Biochemist: The target is a protein from Actinokineospora iranica, annotated as polyketide cyclase / dehydrase and lipid transport: MGGGADVGRGGAGGGSEAVGGSGDRRGAAGVGRGDDRQGVGGRGAGIAGRGVECEAHVDAGVRRVWELVTDIELSVRFSEELRRVRWLGGASSPALGARFEGYNHNPMLGDWRTVSHVVDLSAPHTFAWAVVDPDGRFGDTAPDPTAPAATWRFTLTPDGDGTLVRYAVRFGSARSGLTLAVERFPDRAEAIVAGRLDALRASMARTLDGIKAIAEGPTVVAGPA

The starting design is a 63-residue minibinder: MIDIDSMTEEQKEQAAEFVKLYLEEQSGKADDLKDELTIEEMLEILQNDPDIASEIRKMMINF

Here is the predicted structure of the unmutated complex.
Amino acid sequence: MGGGADVGRGGAGGGSEAVGGSGDRRGAAGVGRGDDRQGVGGRGAGIAGRGVECEAHVDAGVRRVWELVTDIELSVRFSEELRRVRWLGGASSPALGARFEGYNHNPMLGDWRTVSHVVDLSAPHTFAWAVVDPDGRFGDTAPDPTAPAATWRFTLTPDGDGTLVRYAVRFGSARSGLTLAVERFPDRAEAIVAGRLDALRASMARTLDGIKAIAEGPTVVAGPA
Amino acid sequence: MIDIDSMTEEQKEQAAEFVKLYLEEQSGKADDLKDELTIEEMLEILQNDPDIASEIRKMMINF
Repeated sequence: MGGGADVGRGGAGGGSEAVGGSGDRRGAAGVGRGDDRQGVGGRGAGIAGRGVECEAHVDAGVRRVWELVTDIELSVRFSEELRRVRWLGGASSPALGARFEGYNHNPMLGDWRTVSHVVDLSAPHTFAWAVVDPDGRFGDTAPDPTAPAATWRFTLTPDGDGTLVRYAVRFGSARSGLTLAVERFPDRAEAIVAGRLDALRASMARTLDGIKAIAEGPTVVAGPA
Repeated sequence: MIDIDSMTEEQKEQAAEFVKLYLEEQSGKADDLKDELTIEEMLEILQNDPDIASEIRKMMINF
């Protein structure tokens, strides 16, 4: 699968997506949120909690797949947008609360960077990180990993002799390109969100296919010089 | 300048969708425009209009 990197690949995390098109569905109107907030279509500008998940069975053991999904440098190989990634603050590997920086480039979109905070880590099963906008590109003044732009998650479960890999993204409450888009075109907000999620799902599926191909391939075939 | 040849097909489709929304807003009729331009023609609008490109660029970045 090409992009590996959820943080830098075109639909994945580090990159960006334009969205439009067929968005049906649902805004998630909350009838009865306590008293409420009532309303058909009450989801105009809110995107928090929206997301997508995909999964794949990988014919490799959980620890082999764990080594791949937690290697943030591997993402640079698969992504067309992520150009560099590095751990920050003296970290060199995943640890709860550790941070990593992604530097991205796209010919349409230019350059941007992200900072990600590891928010869930339970080896060899769960690795999740929250993406913040360190440069205020979308108008936020202070990045906060408890209110991120998005949270990404890998979840690995044994599945016969192999591994079921689940890979998910969910938008948080911080501003992002998607919040700008729905604010700019409020009459099309539901379509914009649905199209963005469709594009993310497609990119995430390709990332899973890439991880699967590497995990199932000969361990040394890419290694020997 | 936008290098369309470096874009993936999904990036092209996504950018074209924003161009379509932009044009529909200006015309007031969404359905009237979407069948008049190809994806390639919409991408040419981005290459030739830096104001539209600048605005769409921000919206296309996920985070």

How does it sit?

Structural biologist: All structures and binding outcomes here are computed, not measured. Residues numbered above 63 are the target's; the rest are the binder's unless I say otherwise. On helix 1, Phe18, Leu21 and Tyr22 gather around the target's Phe185, joined by Met59 from helix 4. Glu25 and Glu55 pair with Arg184, and several side chains surround Met108. In the tail, Ile61 lies against Trp112 and Phe138, and Phe63 against Ala149, Ala150, Trp152 and Phe171. This design is our first baseline.

Biochemist: What happens with leucine in place of Phe18, glycine in place of Glu25, glutamine in place of Lys58 and valine in place of Ile61?

Structural biologist: Phe18 touches Ala181 and Phe185, Glu25 pairs with Arg184, Lys58 grazes Leu180, and Ile61 contacts Leu109, Trp112, Arg137 and Phe138. The variant scores far below the baseline, with no reliable placement. Losing nonpolar bulk and a salt bridge together may be responsible.

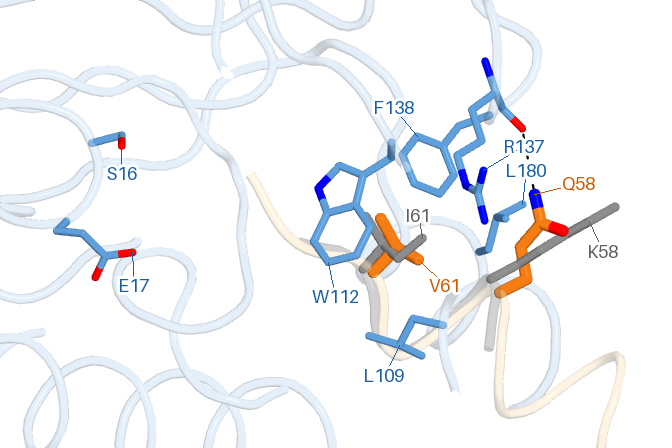
Valine in place of Ile61 and glutamine in place of Lys58, with old side chains gray, new ones orange, and target residues, including Trp112 and Phe138, blue. In every panel, a dashed line is a polar contact in that particular model; the discussion ignores those that don't recur across predictions.

Biochemist: And aspartate in place of Phe18?

Structural biologist: Replacing that ring against Ala181 and Phe185 is predicted to be severely damaging. The binder's position becomes uncertain, probably because a short, charged side chain suits this greasy patch poorly.

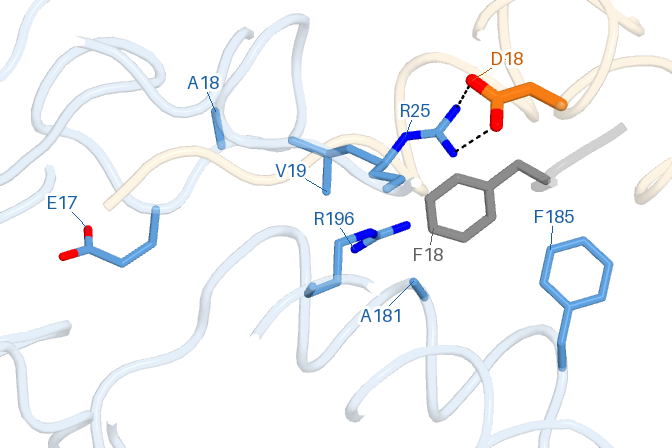
Aspartate in place of Phe18, with the target's Ala181, Phe185 and Arg196.

Biochemist: What about isoleucine in place of both Gln14 and Glu55, aspartate in place of Leu21 and valine in place of Ile56?

Structural biologist: Gln14 hydrogen-bonds to the target's Glu17, Glu55 pairs with Arg184, Leu21 meets Phe185, Arg188 and Ile192, and Ile56 brushes Met108. This round scores below the baseline. No dependable pose emerges. Charge at a nonpolar contact could contribute, but no change is isolated.

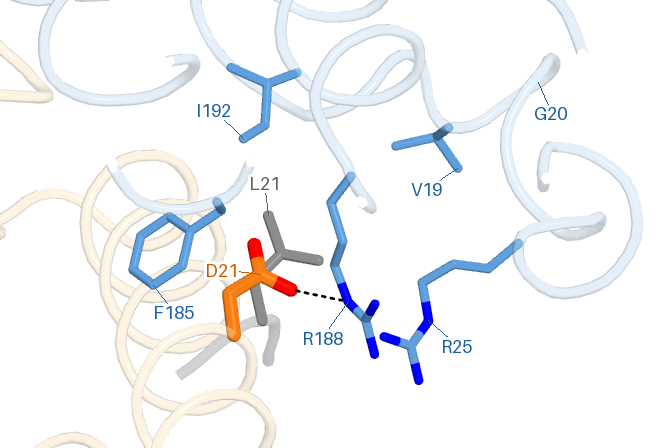
Aspartate in place of Leu21, with the target's Phe185, Arg188 and Ile192.

Biochemist: Suppose we have isoleucine in place of Ser6, alanine in place of Glu25, glutamate in place of Ala30 and tryptophan in place of Ile61?

Structural biologist: Ser6 skims Pro107, Glu25 meets Arg184 and Phe185, Ala30 grazes Arg188, and Ile61 adds a backbone bond with Gly177 to its packing. The set is predicted to be tolerated, leaving the baseline unchanged. Ile6 rests on Pro107, Ala25 keeps Phe185, and Trp61 keeps Trp112 and Phe138. New packing may offset losing the Glu25 salt bridge and the tail's bonds to Gly177 and Arg196.

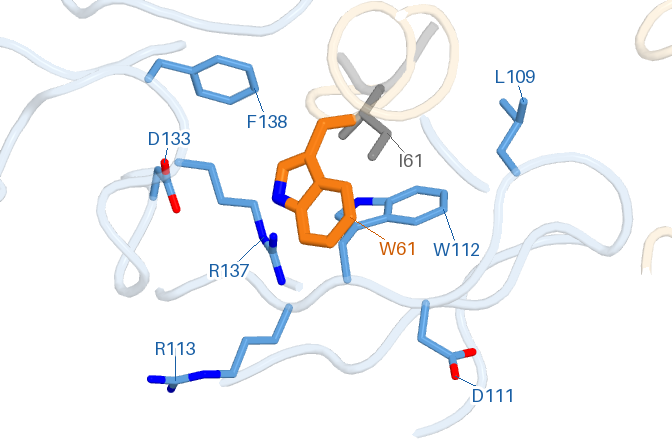
Tryptophan in place of Ile61, with the target's Leu109, Trp112 and Phe138.

Biochemist: How does glutamine in place of Tyr22 fare?

Structural biologist: Tyr22 leans on Phe185, and the change is predicted to diminish binding. There is no trustworthy pose, but a flexible amide is plausibly a poor substitute for ring-to-ring contact.

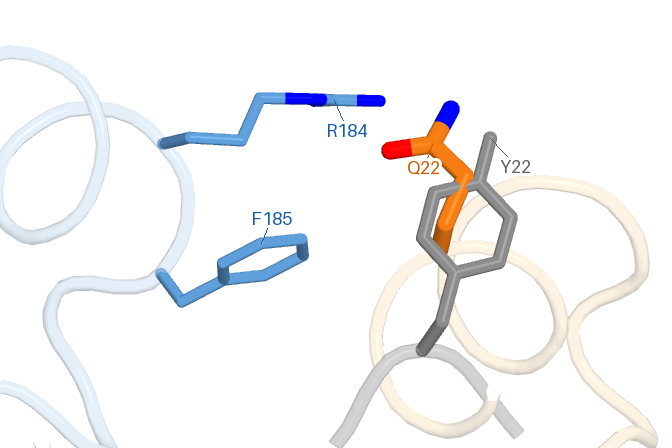
Glutamine in place of Tyr22, with the target's Arg184 and Phe185.

Biochemist: And leucine in place of Met59?

Structural biologist: Met59 sits among Leu180, Ala181, Arg184 and Phe185, its backbone bonded to Arg196. Leucine is predicted to boost binding and enters the baseline. It keeps those contacts, while Gln14 gains a hydrogen bond to Arg196 and Lys58 one to Arg137's backbone. The less flexible side chain may seat helix 4 better.

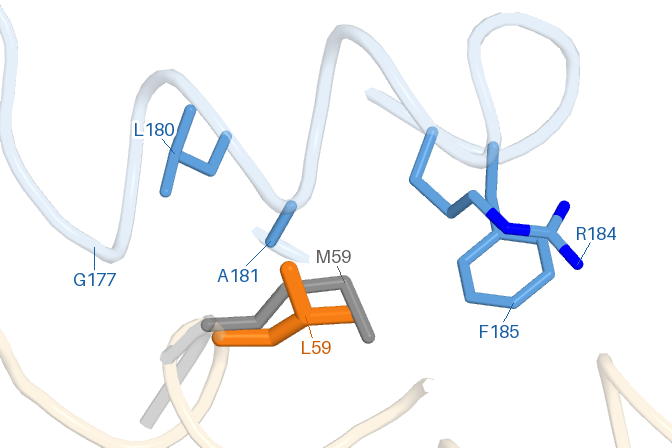
Leucine in place of Met59, with the target's Leu180, Ala181, Arg184 and Phe185.

Biochemist: What of serine in place of Glu10, lysine in place of Glu13 and tyrosine in place of Phe18?

Structural biologist: Glu10 pairs with Arg206, Glu13 has no lasting contact, and Phe18 touches Ala181, Phe185 and Ile192. The combination scores far below the baseline. Tyr18 hydrogen-bonds to Arg196, but Gln14's bond there disappears, as do the Arg206 salt bridge and Asn62's backbone bond with Gly177. Those losses may outweigh the gain.

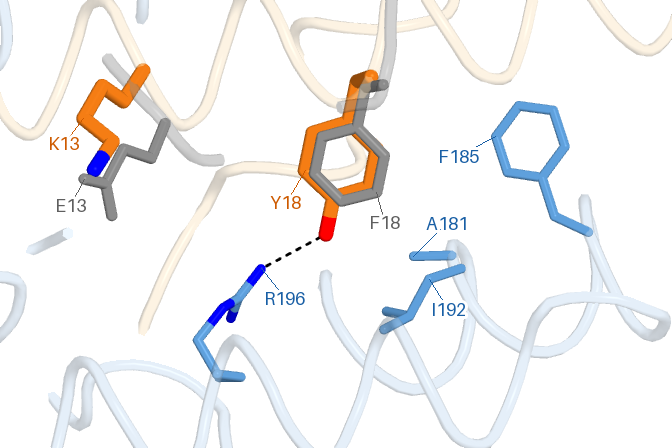
Tyrosine in place of Phe18 and lysine in place of Glu13, with the target's Phe185 and Arg196.

Biochemist: And serine in place of Glu10 alone?

Structural biologist: Removing Arg206's partner is predicted to be damaging. Ser10 finds no steady contact, the binder shifts, and Gln11, Gln14 and Lys58 lose hydrogen bonds. The salt bridge seems to steady this particular baseline.

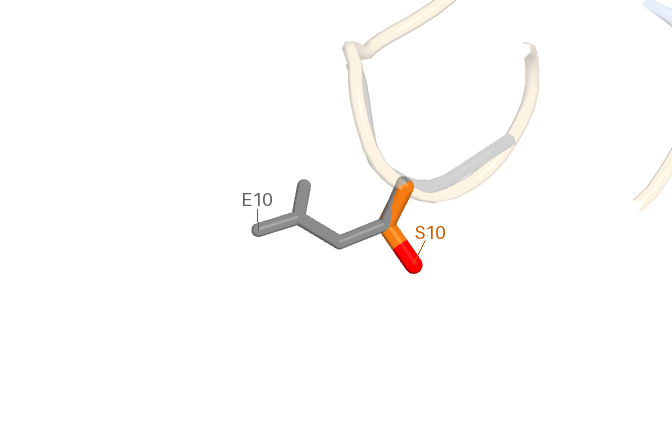
Serine in place of Glu10, with the old binder overlaid on the new pose and no target residue near enough to draw.

Biochemist: What about aspartate in place of Glu10, leucine in place of Glu55 and glycine in place of Asn62?

Structural biologist: The glutamates pair with Arg206 and Arg184 respectively, while Asn62 bonds to Ser176, Gly177 and Arg196. These changes are predicted to diminish binding sharply. The binder cannot be placed reliably, perhaps because separate polar anchors are disturbed at once.

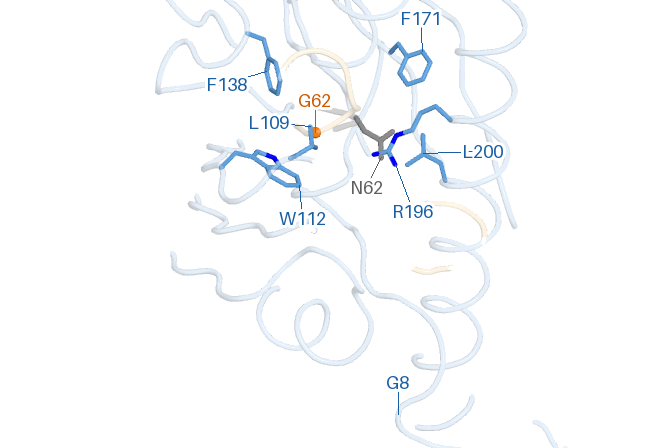
Glycine in place of Asn62, with the target's Phe171, Arg196 and Leu200.

Biochemist: How about lysine in place of both Ser6 and Arg57, with glycine in place of Ile61?

Structural biologist: Ser6 brushes Pro107, Arg57 bonds to Met108's backbone, and Ile61 contacts Leu109, Trp112 and Phe138. This round scores about level with the baseline and is not kept. Lys6 rests on Pro107 and Lys57 on Met108. Gly61 makes backbone bonds to Leu178 and Arg196, which may compensate for its missing side chain.

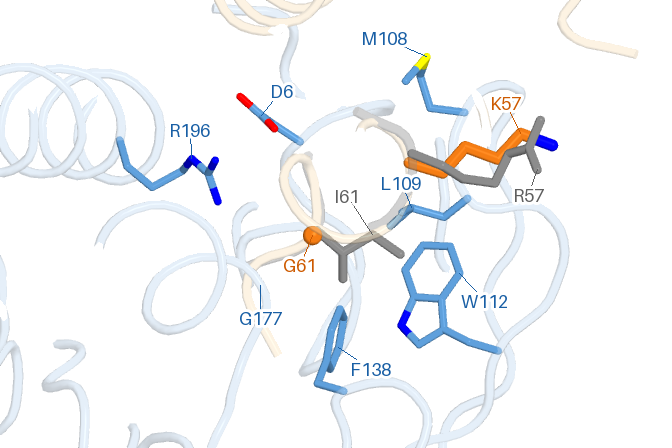
Glycine in place of Ile61 and lysine in place of Arg57, with the target's Met108, Trp112 and Arg196.

Biochemist: And isoleucine in place of Leu21?

Structural biologist: Leu21 lies against Phe185 and Arg188. The change is predicted to be highly damaging. Ile21 reaches both, plus Ile192, but the pose moves: Phe18 leaves Phe185, Leu59 leaves Arg184, and Glu10 approaches the like-charged Glu80. Branching nearer the backbone may disrupt the neighbors' fit.

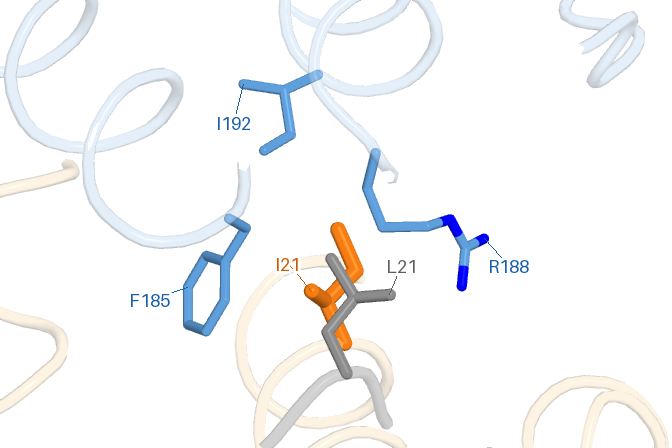
Isoleucine in place of Leu21, with the target's Phe185, Arg188 and Ile192.

Biochemist: What does glycine in place of the binder's Glu17 do?

Structural biologist: That glutamate has no stable target partner. Glycine is predicted to be tolerated, without displacing the baseline. It finds no partner either, though the pose shifts and Gln14 loses its bond to Arg196, apparently at little cost.

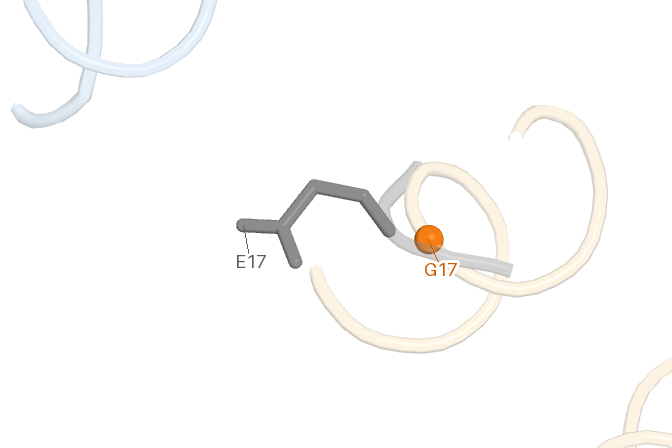
Glycine in place of the binder's Glu17, with no target residue near enough to draw.

Biochemist: What about alanine in place of Ser6, serine in place of Glu10, and tyrosine in place of both Phe18 and Ile61?

Structural biologist: Ser6 skims Pro107, Glu10 pairs with Arg206, Phe18 sits on the Phe185 patch, and Ile61 meets Leu109, Trp112 and Phe138. Together the changes are predicted to be advantageous, and all join the baseline. In a shifted pose, Tyr61 keeps that packing and hydrogen-bonds to Arg137 and, through its backbone, Arg196. Tyr18 also bonds to Arg196, Ala6 rests on Pro107, and Thr8 bonds to Glu80. Ser10 and Tyr18 fared badly alongside Lys13, so Tyr61 or Ala6 may be compensating, though neither is tested alone.

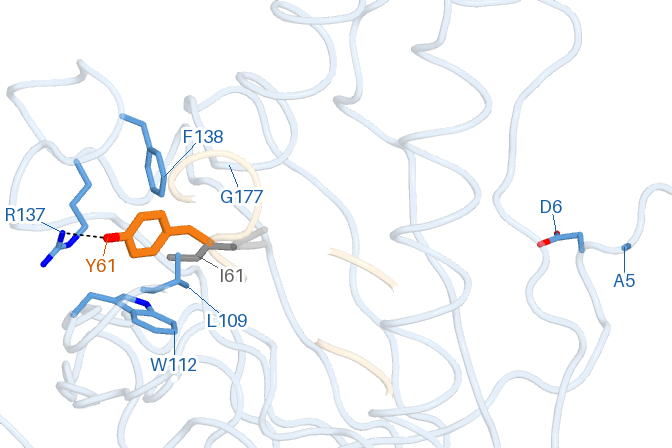
Tyrosine in place of Ile61, with the target's Leu109, Trp112, Arg137 and Phe138.

Biochemist: And lysine in place of Glu13, glycine in place of Glu17 and leucine in place of Asp31?

Structural biologist: None of these binder residues steadily touches the target. The variant scores above the baseline and replaces it. The new residues make no lasting contact either, so contacts do not explain the gain.

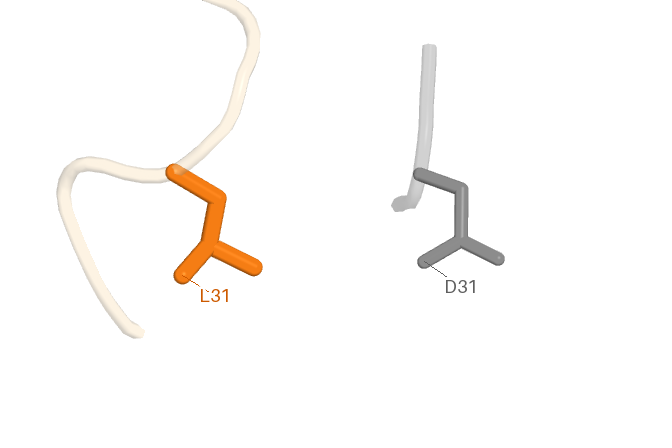
Leucine in place of Asp31, with the old binder overlaid on the new pose and no target residue near enough to draw.

Biochemist: What about valine in place of both Ile4 and Ile56, with phenylalanine in place of Tyr22?

Structural biologist: Ile4 has no steady partner, Tyr22 now only grazes Arg184 and Phe185, and Ile56 rests on Met108. The set is predicted to diminish binding and is dropped. Phe22 contacts Phe185 and Val56 keeps Met108, but Glu55 loses Arg184, and Lys58 loses Arg137 and Leu180. A loosened helix 4 may be the cause.

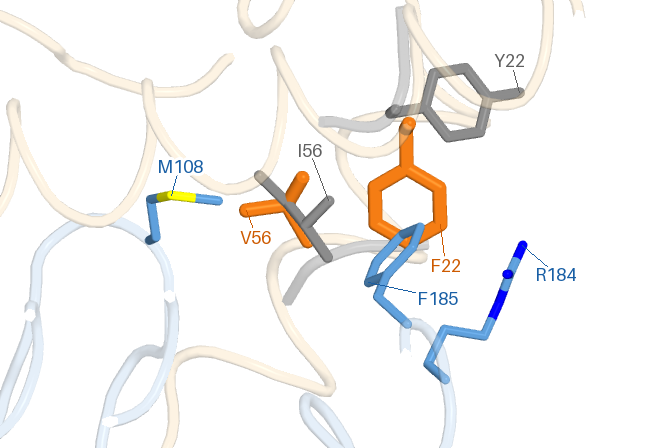
Phenylalanine in place of Tyr22 and valine in place of Ile56, with the target's Met108, Arg184 and Phe185.

Biochemist: Which design is best overall?

Structural biologist: The one carrying Ala6, Ser10, Lys13, Gly17, Tyr18, Leu31, Leu59 and Tyr61. It scores far above the start, with a confidently predicted interface: MIDIDAMTESQKKQAAGYVKLYLEEQSGKALDLKDELTIEEMLEILQNDPDIASEIRKLMYNF

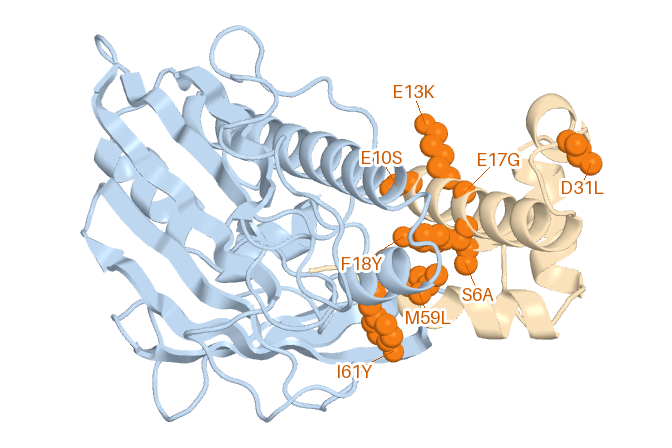
The whole final complex, with the target pale blue, the binder pale orange, and side chains that differ from the start as orange spheres.

Biochemist: So what does this target want from a binder?

Structural biologist: The predictions favor well-shaped nonpolar packing around Ala181, Phe185 and Ile192, with leucine at binder positions 21 and 59 and aromatic rings at 18 and 22. Glutamates at 24, 25 and 55 border that patch, pairing with Arg188 and Arg184, while Ile2, Leu46, Ile56 and Met60 enclose Met108. In the tail, Phe63 lies against Phe171 and Leu178. Position 61 accepts varied sizes in combination with other changes; the best design puts tyrosine there, against Trp112 and Phe138. Tyr18 and the backbone at 59 and 61 hydrogen-bond to Arg196.

The predictions disfavor aspartate at 18, glutamine at 22 and even isoleucine at 21. They also disfavor removing the Glu10 salt bridge on its own, although the best design manages without it, so a change needs judging alongside those that accompany it.